User: A loop tryptophan stands out at this site on a redoxin domain-containing protein from an Anaerolineae bacterium. What does a nanobody need to bind there?

Target: MSKNHPPSWISRLPGTARALIVYDHREEAHTLDSLMGERGLLLVFIGDIWVPGNEHAIRWVNQITRPLIDEGVLSALVTSNAAHTLKGFFASSPMPLTFPLLADSDLRLRYLCAVERRNAIVLIDVHGYLRVRWSIDGADLPGLRSILRSIQSLNLPAR

Starting nanobody: EVQLVESGGGLVQAGGFLRLSCELRGSTEGSYFQAWFRQAPGKEREFVAGMWDEKYYGEFVKGRFTISRDNAKSTVYLQMSSLKPEDTAIYFCARIYMYPVGGNFFLHYYWGRGTQVTVSS

A model of the two together, with the target as the first chain:
């Protein structure tokens, strides 16, 4: 009868994380609560959106967004740019994004998620636990099926 | 085939001025984001300035650089003032075309060869 697996997590976000305000490419304000899905939030950290090649992350997030919604998980892309620089990038886009593109020029969100030196993908559950971190090594993002399988195996709590 | 040719780089003392030019050869149709990037040794290429109708600047610019264009000459300019030694880099002009395929975004960069800017103290 015992569920002998303890919950798998890396860290818990500090209480101050709930007060963090992050702006998107339209200069609209977000919090972790406003970004959070029914079961979780996937944050994809890349550096400067204008570094050639980093646009691959945009396509990757766009592709995983729909399947993640089926798992109760919303997505966002986090960059080291200021919001006005992201506005310029998006002005060149022929299509609206299906996810928020977030400005983290002060690196506060990156540090709260323990994403210090390398780009990474993190999964945060509704209770503020950082459940999984995947490292991004250059242009090598994880396979979509691998991510989805990992998320499904966690049985994330609903809010 | 699109070719971008930069000019105007050189050696300048701190506090000085330079104007970079980027001529487009081999015209293409469409709207492009016109931009300047720079790359110092050992660093990633970073955004300096770009424009559609509105102009956008990297955070480090802080009012010191101005992007402009002359469509009759198919030329984009970067006016640089109050130059600092940390502005030393190869400056690249670029045109960026973003397009949809199958509901996804793709980018194509047209790059110039770059022009060296060296700022001495």
């Amino acid at each position: 009868m015992s569920k002998n697996h303890p919950p798998s997590w890396i860290s818990r976000l500090p209480g101050t994380a709930r007060a963090l305000i992050v702006y998107d490419h339209r200069e609209e304000a977000h919090t972790l609560d406003s970004l959070m899905g029914e079961r979780g939030l996937l944050l994809v950290f890349i550096g400067d959106i204008w570094v050639p090649g980093n646009e691959h992350a945009i396509r990757w997030v766009n592709q995983i967004t729909r399947p993640l919604i089926d798992e109760g998980v919303l997505s966002a892309l986090v960059t080291s740019n200021a919001a006005h620089t992201l506005k310029g990038f998006f002005a060149s886009s022929p299509m609206p994004l299906t996810f928020p593109l977030l400005a983290d020029s002060d690196l506060r969100l990156r540090y709260l998620c323990a994403v210090e030196r390398r780009n990474a993908i993190v999964l945060i559950d509704v209770h503020g636990y950082l459940r999984v971190r995947w490292s991004i090594d250059g242009a090598d993002l994880p396979g979509l099926r691998s991510i989805l399988r990992s998320i499904q195996s966690l049985n994330l709590p609903a809010r | 085939e699109v070719q971008l040719v930069e000019s105007g780089g050189g050696l300048v003392q701190a506090g000085g001025f330079l104007r970079l030019s980027c001529e487009l050869r081999g015209s293409t149709e469409g709207s492009y984001f016109q931009a300047w990037f720079r790359q110092a040794p050992g660093k990633e290429r970073e955004f300096v300035a770009g424009m559609w109708d509105e102009k956008y600047y990297g955070e480090f610019v802080k009012g010191r650089f101005t992007i402009s264009r002359d469509n009759a000459k198919s030329t984009v300019y970067l006016q640089m003032s109050s130059l600092k030694p940390e502005d030393t880099a190869i400056y690249f002009c670029a045109r960026i075309y973003m397009y949809p395929v199958g509901g996804n975004f793709f980018l194509h960069y047209y790059w110039g060869r770059g022009t060296q800017v060296t700022v001495s103290s």

Advisor: That tryptophan, target W50, meets binder F33, F37, F47 and I96. Every structure and outcome here is a model's prediction, untested by experiment. Substitutions are in the binder, and each candidate is compared with the template, the best design so far.

User: Y56 in CDR2 touches target G88, and P100 in CDR3 touches target P94. How do Y56F and P100D affect binding strength?

Advisor: Predicted strength decreases, and no reliable pose emerges. Aspartate may suit the nonpolar proline contact poorly, though either substitution could be responsible.

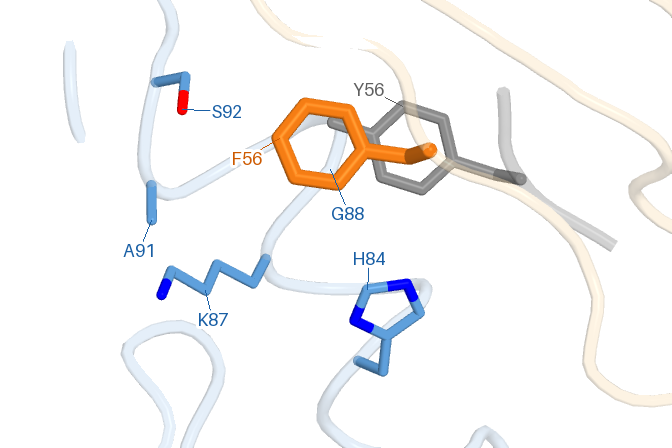
Y56F beside target G88 and S92, with the old side chain gray, the new one orange and target residues blue. The close-ups each come from a single predicted structure, whose polar contacts are dashed; the text goes by what most predictions agree on, which may be fewer bonds.

User: W52 meets target A91 and S92, while E59, M98 and P100 meet target A82, F89 and P94, respectively. After W52N, E59W, M98V and P100F, is binding more or less avid?

Advisor: Far less avid, the model suggests, with no dependable placement. Smaller side chains at 52 and 98 may give up hydrophobic contact.

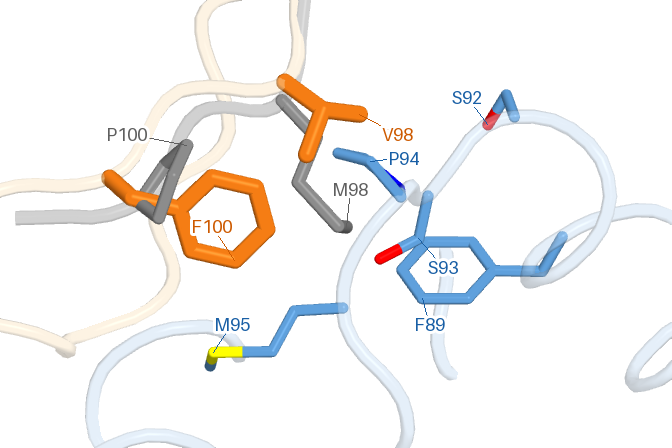
M98V and P100F near target F89 and P94.

User: L107 rests against target E55 and F89, and Y109 against target P52. Is binding gained or reduced with L107I and Y109N?

Advisor: Greatly reduced, by prediction. The pose is uncertain, but losing the tyrosine ring plausibly loosens this end of CDR3.

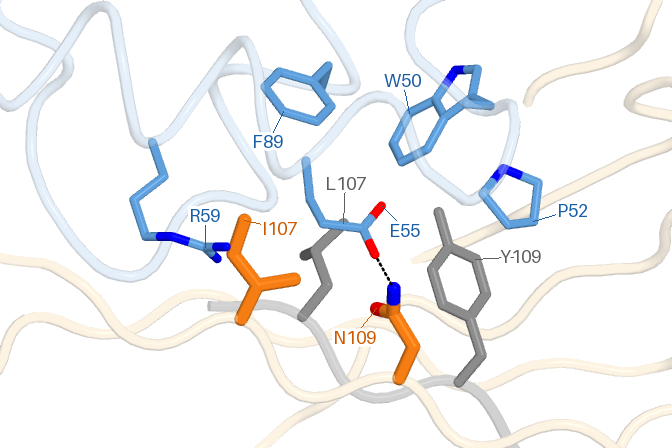
L107I and Y109N near target P52, E55 and F89.

User: Rate F33T, Y56E, Y99H and F105N for affinity. F33 touches target W50, Y56 meets target G88, Y99 grazes target P94, and F105 contacts target I58, R59 and P94.

Advisor: Strongly negative, as modelled, without a convincing pose. Making four aromatic positions more polar probably removes too much packing.

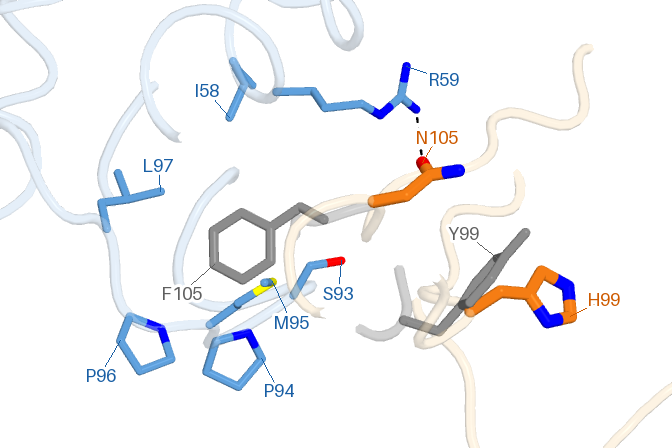
F105N and Y99H near target I58, R59 and P94.

User: S31 in CDR1 has no stable contact, and Y56 lies on target G88. Are S31M and Y56F predicted to improve on the template?

Advisor: Yes, an improvement, and both carry forward. In a shifted pose, M31 reaches target P94 and F56 covers target G88 and S92, while F33 moves from target W50 to target F89. Added nonpolar contact may explain the gain.

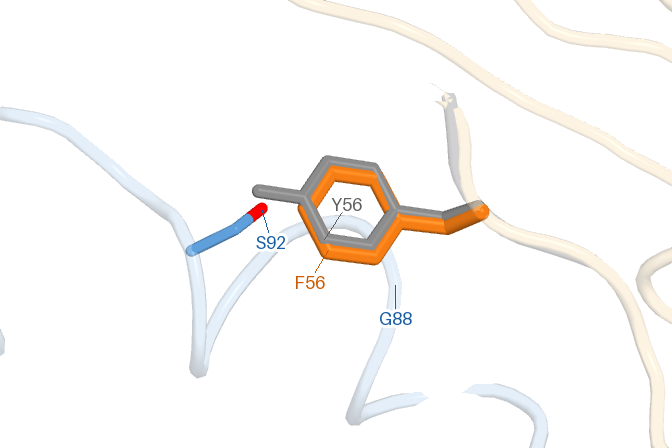
Y56F near target G88 and S92, with the old binder overlaid on the new pose.

User: F33 now touches target G88 and F89. Y109 meets target W50 and E55 and hydrogen-bonds to the target's I49 backbone. What is the impact of F33D and Y109D?

Advisor: Computed binding strength falls sharply, leaving no trustworthy pose. Both rings are lost, and D109 may repel target E55.

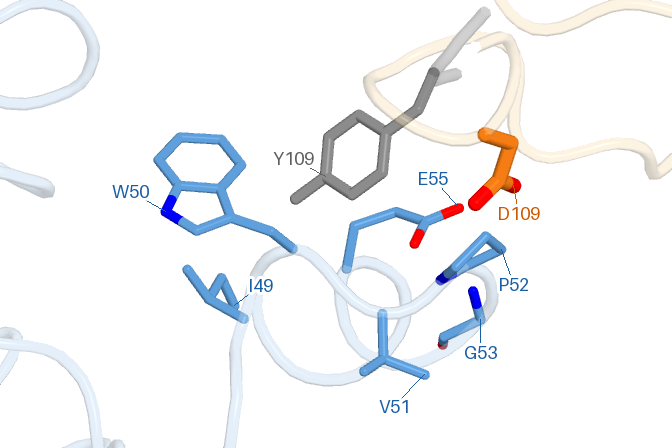
Y109D overlaid on the earlier pose, near target I49, W50 and E55.

User: F105 touches target I58 and M95, F106 grazes target R59, L107 meets target E55, F89 and F90, and Y109 bonds to target I49. Do F105V, F106E, L107I and Y109F make binding more or less avid?

Advisor: Less avid, in the model. V105 meets target N62, I107 meets target I58, and E106 forms a salt bridge with target R59. F109 keeps its packing but loses the hydrogen bond. The new charge pair apparently cannot repay the lost contacts.

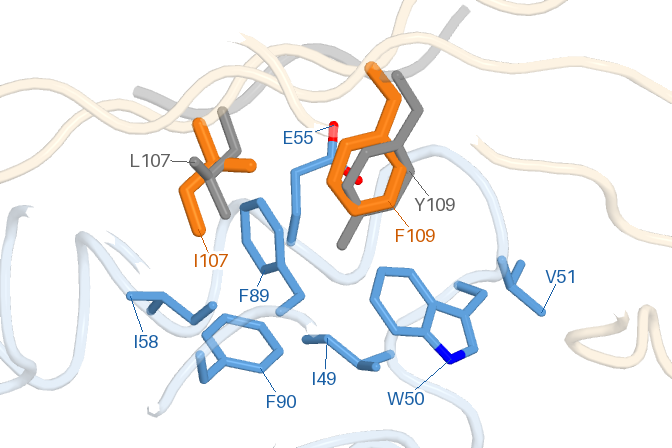
Y109F and L107I near target I49, W50, I58 and F89.

User: N104 hydrogen-bonds to target N62 and the target's R59 backbone, while F105 lies on target I58 and M95. Do N104S and F105L gain or lose binding?

Advisor: Predicted binding is reduced. S104 bonds to target Q63 instead. L105 keeps target I58 and adds a backbone bond to target R59, but loses target M95, perhaps because leucine covers less surface.

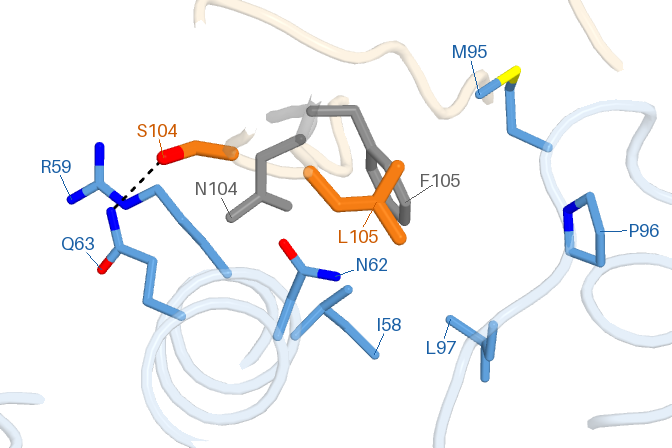
F105L and N104S near target I58, R59, N62 and Q63.

User: F56 covers target G88 and S92, and Y109 engages target I49, W50 and E55. Are F56S and Y109W positive, negative or null for affinity?

Advisor: Strongly negative is the prediction, with placement unresolved. Serine may be too small to pack, and tryptophan may not reproduce tyrosine's hydrogen bond.

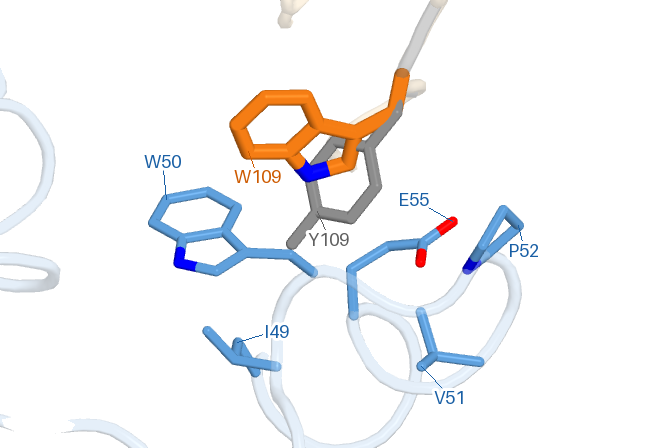
Y109W overlaid on the earlier pose, near target I49, W50 and E55.

User: With F105 on target I58 and M95, and Y109 on target W50 and E55, would F105Y and Y109K improve the template?

Advisor: No, a large predicted step backward. No clear pose shows why, although both put polar groups where rings were packing.

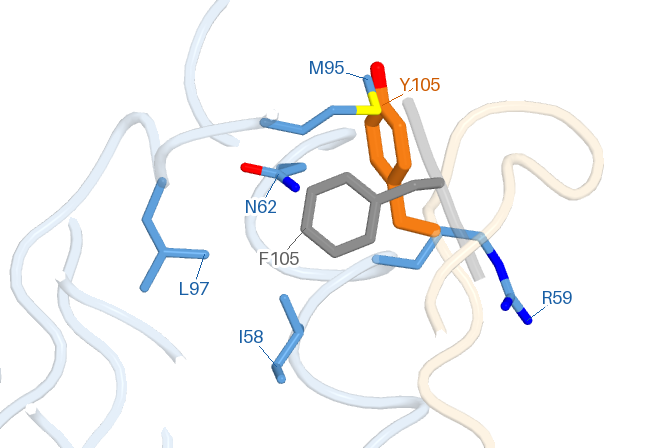
F105Y overlaid on the earlier pose, near target I58 and M95.

User: P100 touches target M95, and L107 touches target E55, F89 and F90. Identify the impact of P100V and L107E.

Advisor: Expected binding strength drops steeply, and the complex is poorly defined. Glutamate may repel target E55, and removing proline may relax the loop.

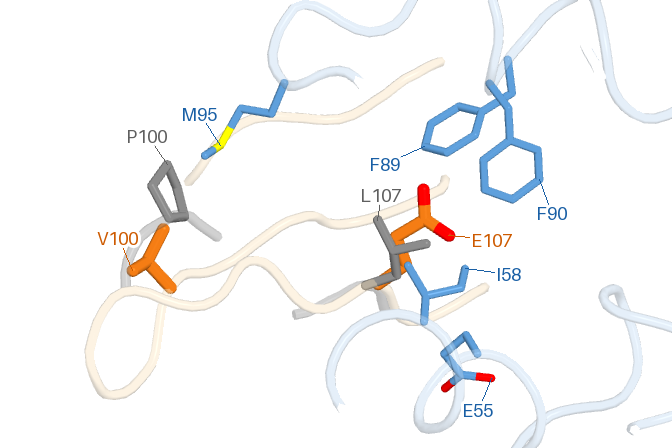
L107E and P100V overlaid on the earlier pose, near target E55, F89 and M95.

User: F33 and F56 share target G88, F106 brushes target R59, and Y109 engages target I49, W50 and E55. Is binding more or less avid after F33Y, F56I, F106L and Y109D?

Advisor: Much less avid, as computed, with no reliable pose. Aspartate near target E55 is again a suspect, among four changes.

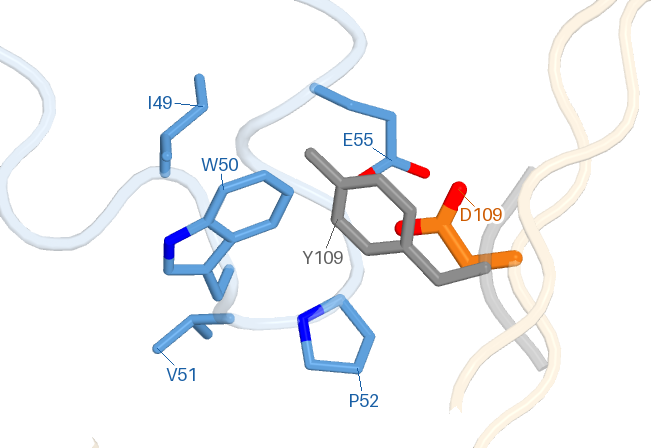
Y109D overlaid on the earlier pose, near target W50, P52 and E55.

User: F33 rests on target G88 and F89, and F56 on target G88 and S92. Is binding gained or reduced with F33L and F56Y?

Advisor: Reduced, the model predicts. The pose shifts, putting L33 on target W50 and Y56 on target H84 and G88. M31 and W52 lose the contacts they had gained, which may account for the decline.

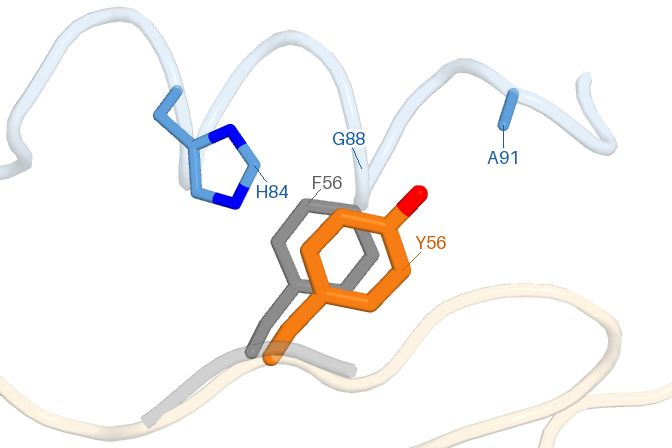
F56Y near target H84 and G88, with the old binder overlaid on the new pose.

User: M98 touches target F89 and M95, and L107 touches target E55, F89 and F90. Rate M98F and L107R for affinity.

Advisor: Positive, by prediction, so both enter the template. The binder shifts, with F98 against target S93, P94 and M95. R107 still lies along target E55 and F89 and adds hydrogen bonds to target S92 and S93. Arginine probably suits this spot because its long stem packs while its tip donates bonds, though F98 may contribute too. F33 returns to target W50, and M31 leaves target P94.

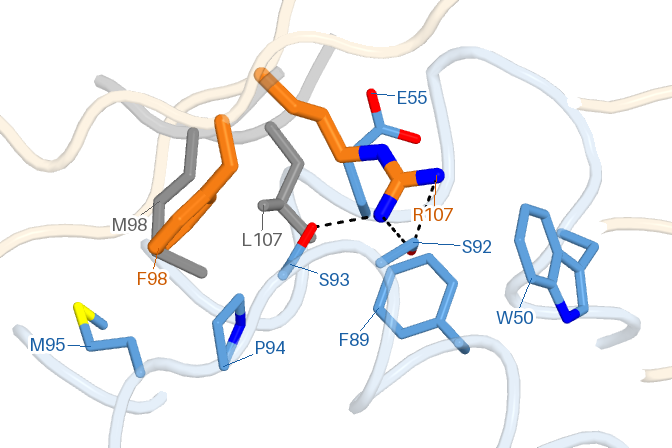
L107R and M98F near target E55, F89, S92, S93 and P94.

User: Y57's backbone bonds to target T85, F98 covers target S93 to M95, F105's neighbours include target I58 and M95, and Y109 touches target P52. Are Y57S, F98M, F105I and Y109K an improvement?

Advisor: No, a major step backward in the model, with no credible placement. Losing four rings likely strips away much of the packing.

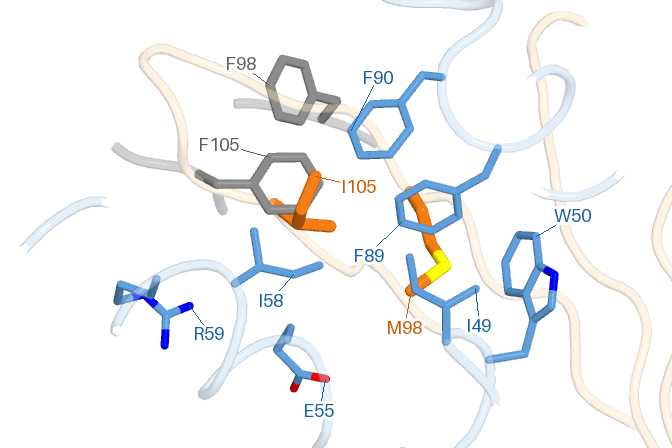
F105I and F98M near target E55, I58 and F89.

User: F56 now meets target K87, G88 and A91, and F106 meets target R59. What do F56I and F106I do to binding strength?

Advisor: It is predicted to decrease. The pose shifts, I56 has no lasting contact, and I106 only skims target R59. A flat ring probably fits over the target's helical glycine better than a branched chain does.

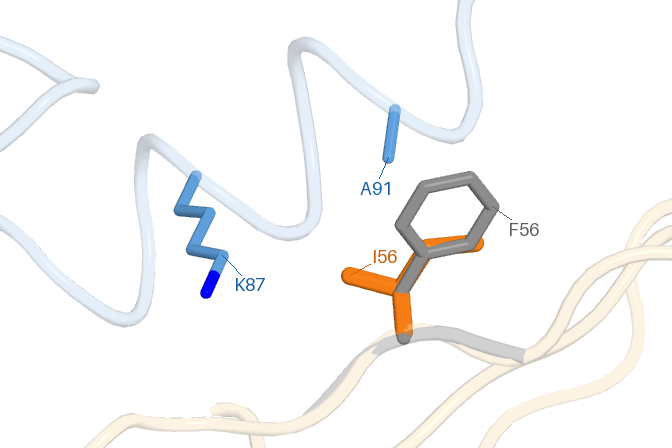
F56I near target K87 and A91, with the old binder overlaid on the new pose.

User: W52 now lacks a stable contact, F98 covers target S93 to M95, N104 bonds to target N62, and F106 touches target R59. After W52K, F98T, N104D and F106G, is binding more or less avid?

Advisor: More avid, the model suggests, and all four carry forward. T98 hydrogen-bonds to target S93 and the target's S92 backbone, and D104 forms a salt bridge with target R59. K52 and G106 make no consistent contact. The new polar pairings are plausible causes, but neither is isolated.

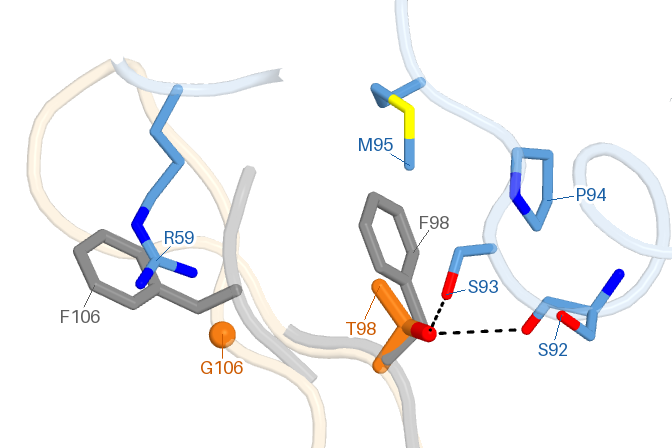
F98T and F106G near target R59, S92 and S93.

User: F33 touches target W50, A91 and S92, G102 has no steady partner, D104 pairs with target R59, and Y109 meets target P52. Is binding gained or reduced with F33L, G102S, D104G and Y109S?

Advisor: Heavily reduced, as predicted, and the pose is uncertain. Removing two rings and the salt bridge is the likely cost.

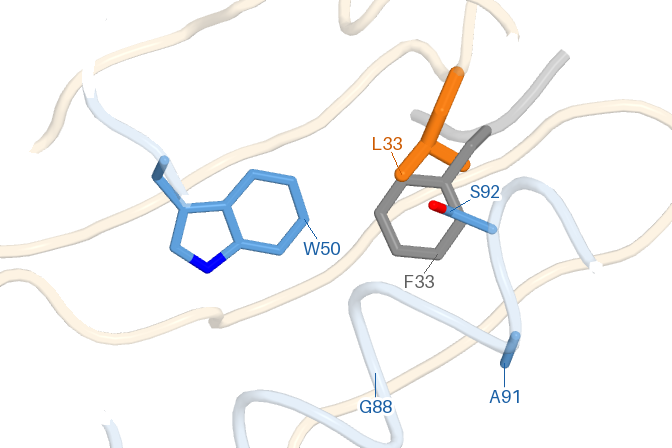
F33L near target W50, A91 and S92.

User: Which design is best overall?

Advisor: The candidate carrying S31M, W52K, Y56F, M98T, N104D, F106G and L107R. It is predicted to be far better than the start, with a confidently modelled interface.

Its sequence: EVQLVESGGGLVQAGGFLRLSCELRGSTEGMYFQAWFRQAPGKEREFVAGMKDEKFYGEFVKGRFTISRDNAKSTVYLQMSSLKPEDTAIYFCARIYTYPVGGDFGRHYYWGRGTQVTVSS

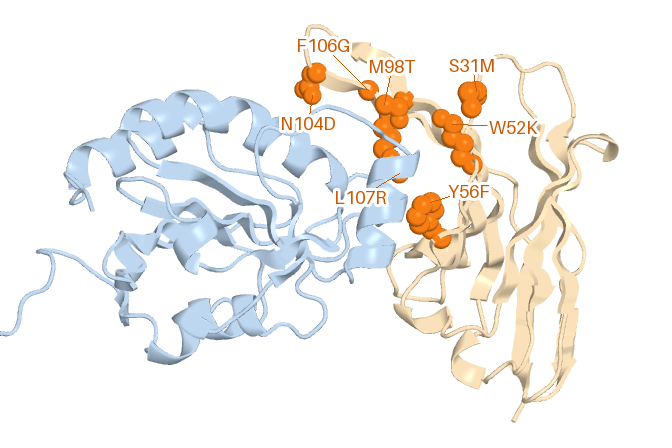
The final complex, with the target pale blue, the binder pale orange and side chains that differ from the start as orange spheres.

User: What does this target want from a binder?

Advisor: The predictions favor hydrophobic cover for target W50 from binder F33, F37, F47 and I96, with binder Y109 and W111 against target P52. They favor phenylalanine at binder 56, over target G88, and at binder 105, against target I58 and M95.

Around that packing, they favor matched polar side chains in CDR3: threonine at 98 and arginine at 107 for target S92 and S93, and aspartate at 104 for target R59. The rings at binder 52 and 106 appear dispensable in that setting.

They disfavor acidic residues at binder 107 or 109, near target E55, and every candidate replacing F33, F105 or Y109 fares worse. Because the substitutions always come in groups, each single-position preference remains an inference.